# Antibody design against the helical face of a DUF2508 protein

The surface covered by this antibody Fv was a mostly helical patch on a DUF2508 family protein from Bacillaceae, mixing aromatic, aliphatic and charged side chains.

Target sequence: MAKKIKKSDMDEQLLDSIFKLENEWKHISSLLEQSIERPVHAVSREALAQANYLFLLREARHRKVSAMSFR

Starting Fv: VH: QVQLQQSGAELARPGASVKLSCKASGYTFTFFEMQWLKQRPGQGLEWIGAIFPLIGFTKFTQKFKDKATLTADKSSTTAYMQLSSLASEDSAVYYCARLDYLTGRIEYWGQGTTLTVSS VL: QAVVTQESALTTSPGETVTLTCRSSTGFGGGGYDVNWVQEKPDHLFTGLIGGTSDRIPGVPARFSGSLIGDKAALIITGAQTEDEAIYFCALNSDFISVFGGGTKLTVL

All structures were computed, and every binding outcome was a prediction drawn from a modelled interface, not a measurement. Numbering runs sequentially along each chain. Binder residues are marked heavy or light, and unmarked residues belong to the target. Each trial modified the best design so far, called the reference.

## Heavy CDR1 and its partner loops

Trial 1 introduced heavy T30R, F31H, G56S and F57Y into a starting design whose placement was too uncertain to assign contacts. The set was predicted to improve binding and became the reference. Heavy R30 formed a salt bridge with E22, though near the like-charged K26, while heavy H31 hydrogen-bonded to E22 and lay against E22, F70 and R71. Heavy Y57 met L54 and hydrogen-bonded to R58, and heavy S56 had no lasting partner. Pairing the E22 carboxylate plausibly helped, but no mutation was isolated.

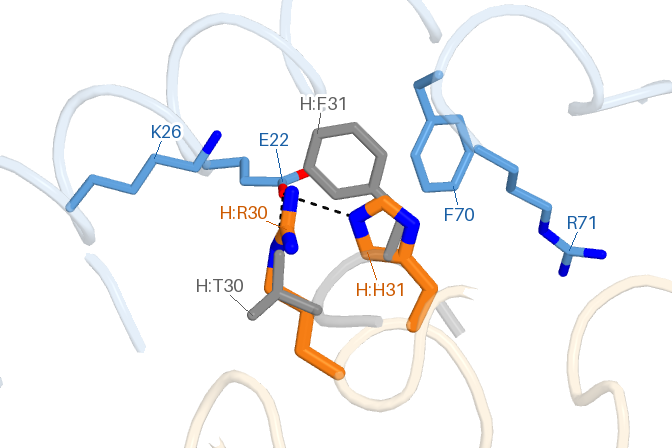
Heavy F31H and T30R are shown with old side chains in gray, new ones in orange, and target E22, K26, F70 and R71 in blue. These views use one predicted model apiece and draw its polar contacts as dashes; the text goes by what most predictions agree on, which may be fewer bonds.

Trial 2 combined heavy R30T and H31F, at the partners of E22, with heavy R105E and light N93F. Heavy R105 had no regular contact, and light N93 made a backbone hydrogen bond to R61. The variant came out behind in the prediction and could not be placed reliably, perhaps because E22 had lost its partners.

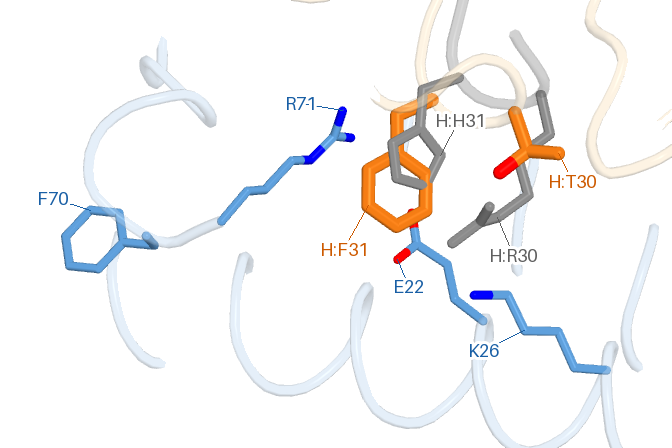
Heavy H31F and R30T appear beside target E22, K26, F70 and R71.

## Heavy CDR3 and CDR2 along the helices

Trial 3 made heavy L102Q, at a leucine resting against L57, A60, R61 and R71. It was predicted to bind far worse. No dependable pose remained, suggesting that in this reference a polar amide could not replace the leucine's nonpolar packing.

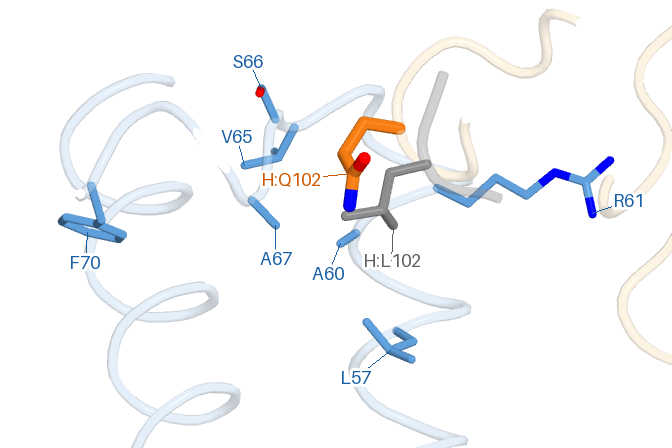
Heavy L102Q is shown among target L57, A60, R61, A67 and F70.

Trial 4 tested heavy F52Y, where the phenylalanine lay against Y53 and L57. This came out far ahead in the prediction and was carried forward. The tyrosine kept that packing and added a hydrogen bond to Y53, the likely source of the gain, since only a hydroxyl had been added. Elsewhere, light N93 gained a hydrogen bond to R61, heavy L102 lost its packing with R61 and R71, and light F96 left L57.

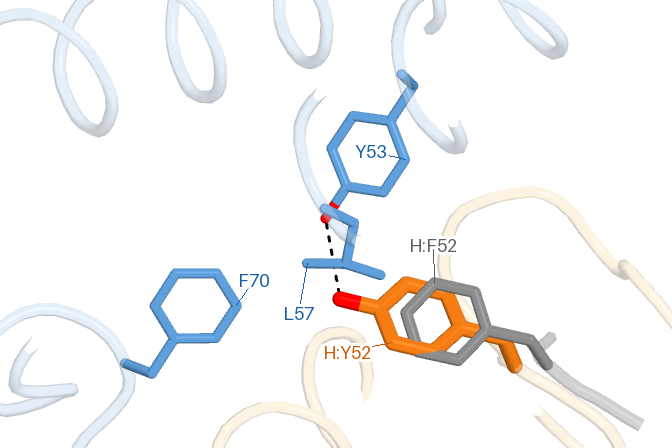
Heavy F52Y is shown with target Y53, L57 and F70.

Trial 5 made heavy L54A, shortening a residue that touched E22 and Y53 and made a backbone hydrogen bond to W25. The mutation was predicted to improve binding and joined the reference. The alanine touched only E22, while heavy S56 settled against W25 and heavy R30 no longer sat near K26. Heavy H31 lost its packing with E22, and light N93 lost its new hydrogen bond. A smaller side chain may have let the loops seat more comfortably.

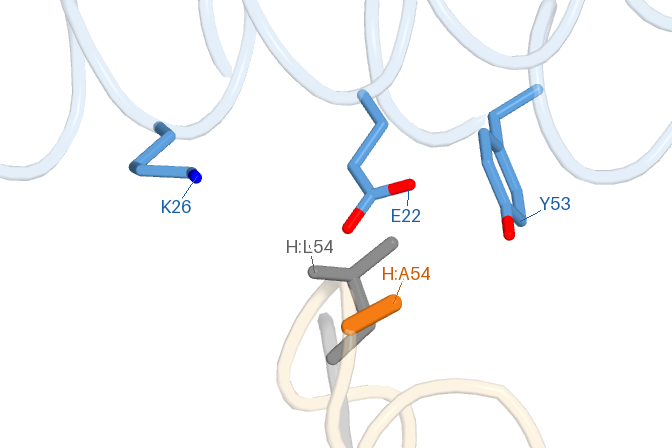
Heavy L54A appears beside target E22, K26 and Y53.

## The light chain near R61

Trial 6 combined heavy D100N with light G32D, Y33Q and I97P. Heavy D100 had grazed A67, light G32 and Y33 had brushed R61, and light I97 had no persistent contact. The set was predicted to impair binding greatly. Light D32 made a backbone hydrogen bond to R61, heavy T28 bonded to the R71 backbone, and light D95 packed against R58. However, hydrogen bonds from heavy H31 to E22 and heavy Y52 to Y53 disappeared, as did light F96 packing with L54. These peripheral mutations may have disturbed loop shape.

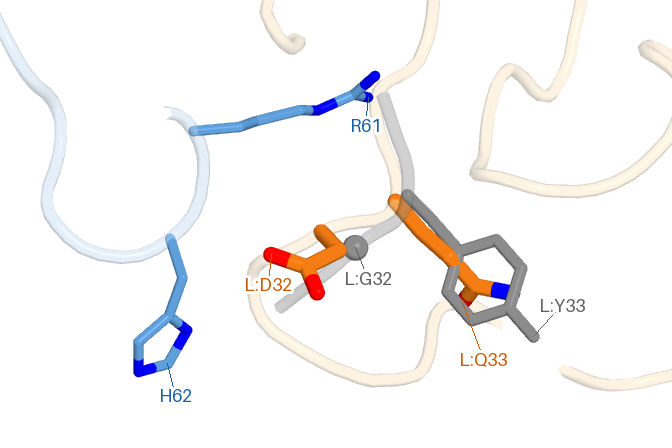
Light G32D and Y33Q are shown near target R61 and H62.

## The span from E22 to R61

Trial 7 made heavy A54I, I55V, Y57R and Y101W. Heavy A54 had touched E22, heavy I55 had nestled among W25, Q50, Y53 and L54, heavy Y57 had met Q50 and L54, and heavy Y101 had covered L57, R58 and R61. The prediction put the variant far behind, with no settled placement. Reshaping so much packing probably spoiled the fit, though the responsible mutation was unclear.

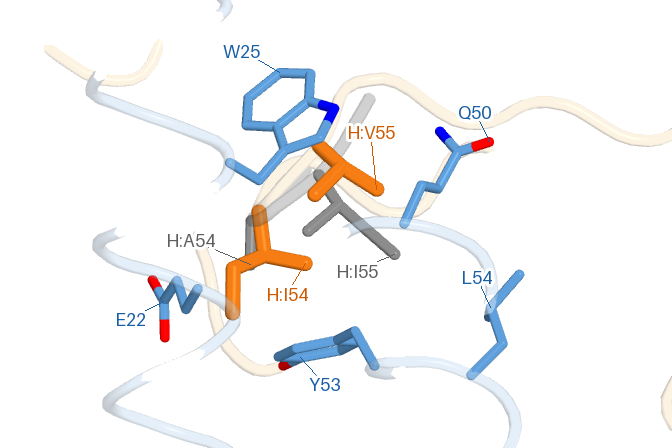
Heavy I55V and A54I are laid onto the earlier design's pose beside target E22, W25, Q50, Y53 and L54.

Trial 8 tested heavy Y101Q alone, at the ring covering L57, R58 and R61. Binding was predicted to be far worse. Glutamine kept the L57 contact and a backbone hydrogen bond to R61, but the pose shifted. Heavy R30 and H31 lost their bonds to E22, and heavy Y52 switched its hydrogen bond from Y53 to E22. The tyrosine's fit against the arginines had probably helped orient the Fv.

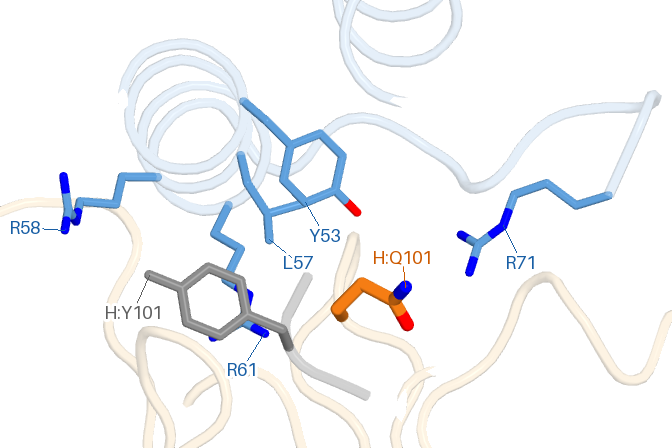
Heavy Y101Q is shown with target Y53, L57, R58, R61 and R71.

Trial 9 restored starting residues through heavy R30T, H31F, S56G and Y57F. The outgoing side chains had engaged E22, F70, W25, Q50 and L54. This was predicted to impair binding severely, and the pose became uncertain. Heavy Y52 and A54 apparently could not compensate for losing this group.

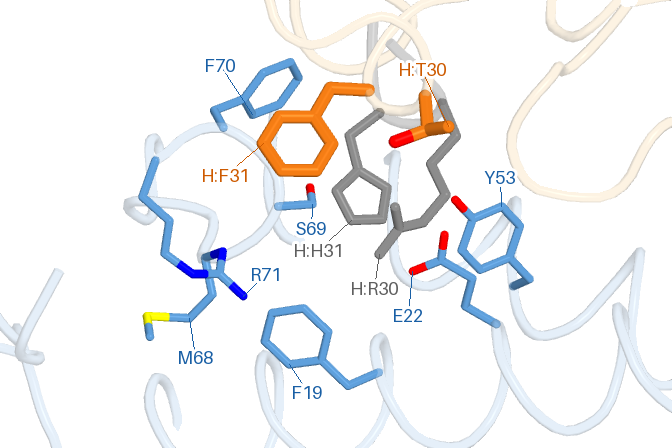
Heavy H31F and R30T appear with target F19, E22, Y53, F70 and R71.

Trial 10 joined heavy R30T, H31F and Y101F with light N93Y. Heavy R30 and H31 had held E22, heavy Y101 had spanned L57, R58 and R61, and light N93 had a backbone hydrogen bond to R61. The variant came out far behind in the prediction and lacked a reliable pose. Loss of the E22 partners was again a plausible cause, so the value of the tyrosine hydroxyl stayed unresolved.

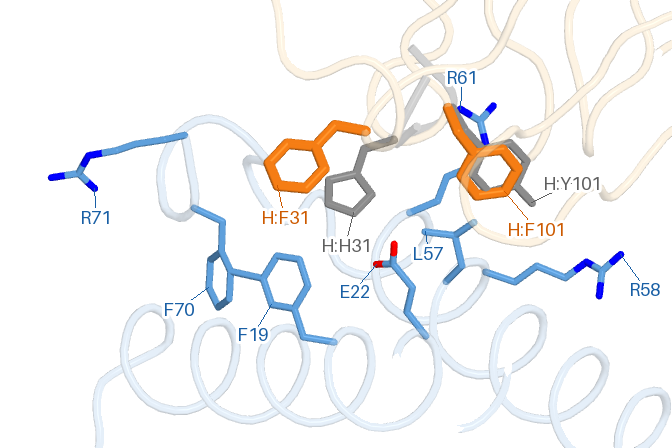
Heavy Y101F and H31F are shown with target E22, L57, R58, R61 and F70.

Trial 11 made heavy D100H and L102Y with light G32A and F96W. Heavy L102 had lain against L57, A60, R61 and F70, and light F96 against L54, while heavy D100 skimmed A67 and light G32 skimmed R61. The design was predicted to bind far worse and had no clear placement. Every replacement was larger, making crowding a reasonable guess.

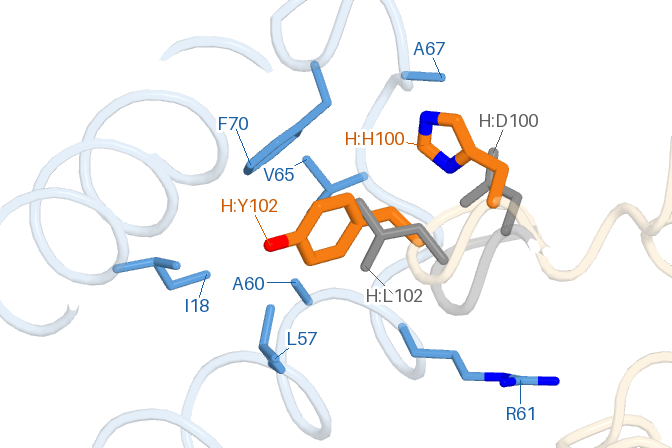
Heavy L102Y and D100H appear among target L57, A60, R61, A67 and F70.

Trial 12 combined heavy H31I, A54E and I55V with light D95F. Heavy H31 and A54 had contacted E22, heavy I55 had occupied the patch around W25 and Y53, and light D95 had formed a salt bridge with R58. It fell far behind in the prediction, leaving no trustworthy pose. Removing polar partners and putting an acid beside E22 could each have contributed.

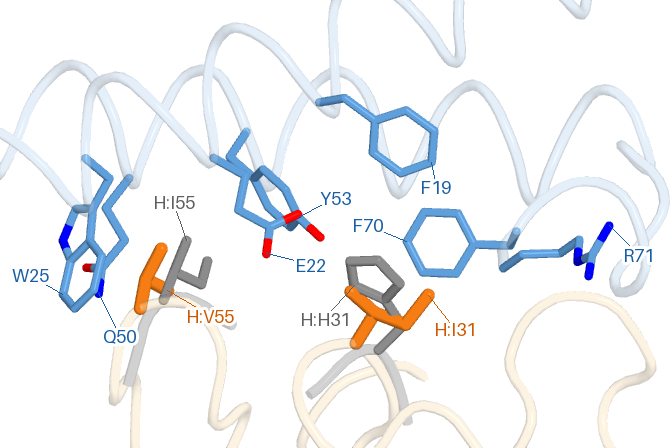
Heavy I55V and H31I are laid onto the earlier design's pose near target E22, W25, Q50, Y53 and F70.

## Heavy CDR3 and the surrounding loops

Trial 13 applied heavy L102Q to the current reference, where the leucine touched L57, A60, R61 and F70. As in trial 3, it was predicted to impair binding greatly. The Fv had no well-defined position, suggesting that these surroundings still did not accommodate the amide.

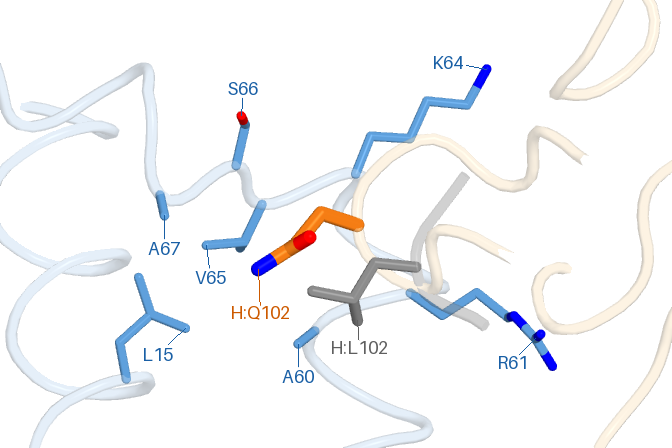
Heavy L102Q is shown near target A60, R61, V65 and A67.

Trial 14 made heavy S56R and Y101W with light N93S and F96Y. Heavy S56 had touched W25, heavy Y101 had covered L57, R58 and R61, light N93 had bonded to R61, and light F96 had met L54. The variant was predicted to bind worse. Heavy R56 kept W25 and added a hydrogen bond to S29 and a salt bridge with E33. However, heavy W101 reached only L54 and L57, and light S93 and Y96 made no sustained contact. Losses around R58 and R61 may have outweighed the gains.

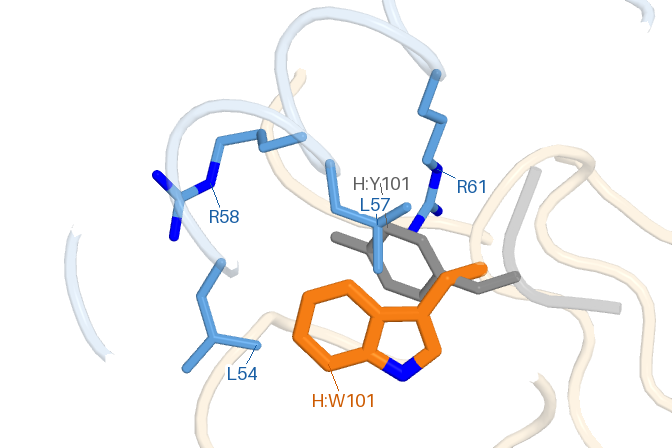
Heavy Y101W appears with target L54, L57, R58 and R61.

Trial 15 combined heavy L102Q with light G32D, D34T and N93F. Heavy L102 had touched L57, A60, R61 and F70. At R61, light G32 had made glancing contact, light D34 a salt bridge and light N93 a backbone hydrogen bond. The combination came out ahead in the prediction and became the reference.

Heavy Q102 lay against A60, R61, A67 and F70 and hydrogen-bonded to the R61 backbone. R61 also had a backbone hydrogen bond with light D32, a hydrogen bond with light T34 and packing from light F93, while light F96 regained L57. Since heavy L102Q alone had twice fallen far behind, the light mutations probably created a setting that suited glutamine, although their separate roles were untested.

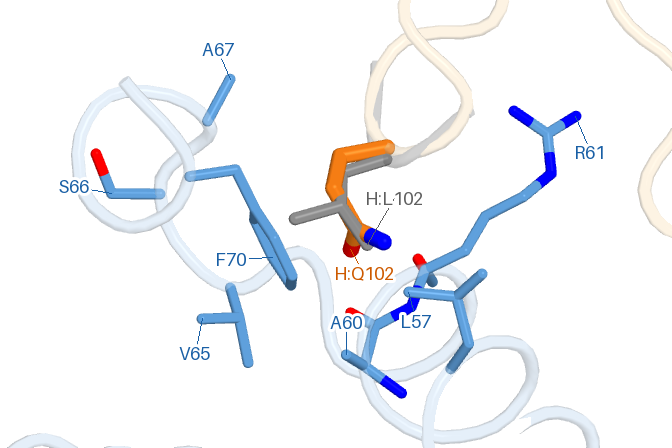
Heavy L102Q is shown beside target L57, A60, R61, A67 and F70.

## The whole interface

The best design came from trial 15 and was predicted to bind far better than the start, with a confidently modelled interface. It carried heavy T30R, F31H, F52Y, L54A, G56S, F57Y and L102Q, plus light G32D, D34T and N93F.

Final Fv: VH: QVQLQQSGAELARPGASVKLSCKASGYTFRHFEMQWLKQRPGQGLEWIGAIYPAISYTKFTQKFKDKATLTADKSSTTAYMQLSSLASEDSAVYYCARLDYQTGRIEYWGQGTTLTVSS VL: QAVVTQESALTTSPGETVTLTCRSSTGFGGGDYTVNWVQEKPDHLFTGLIGGTSDRIPGVPARFSGSLIGDKAALIITGAQTEDEAIYFCALFSDFISVFGGGTKLTVL

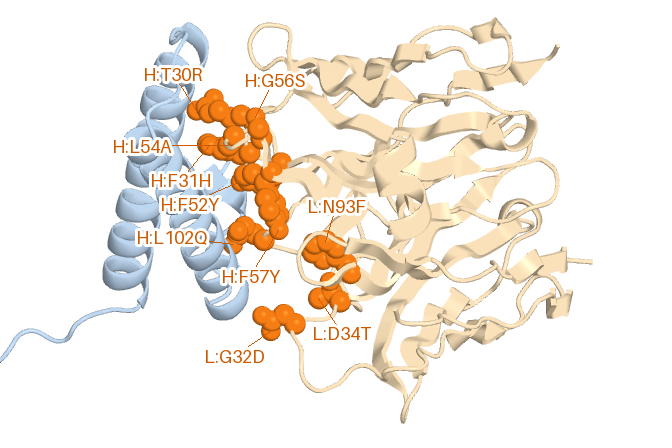
The final complex is shown with the target in pale blue, the binder in pale orange and side chains that differ from the start as orange spheres.

The predictions favored a positive charge and a hydrogen-bonding partner for E22, supplied by heavy R30 and H31, though these were only tested in groups. Single mutations gave firmer support for tyrosine at heavy 52 to bond with Y53, a small residue at heavy 54, and tyrosine at heavy 101 across L57, R58 and R61. The favored interface also kept hydrophobic heavy I55, heavy Y57 and light F96 around L54, and acidic light D95 opposite R58.

At heavy 102, the predictions favored leucine unless glutamine came with the remodelled light-chain contacts around R61. They disfavored sets that stripped E22 of its polar partners, enlarged several side chains around R61, or added contacts at the rim while giving up packing on R58 and R61.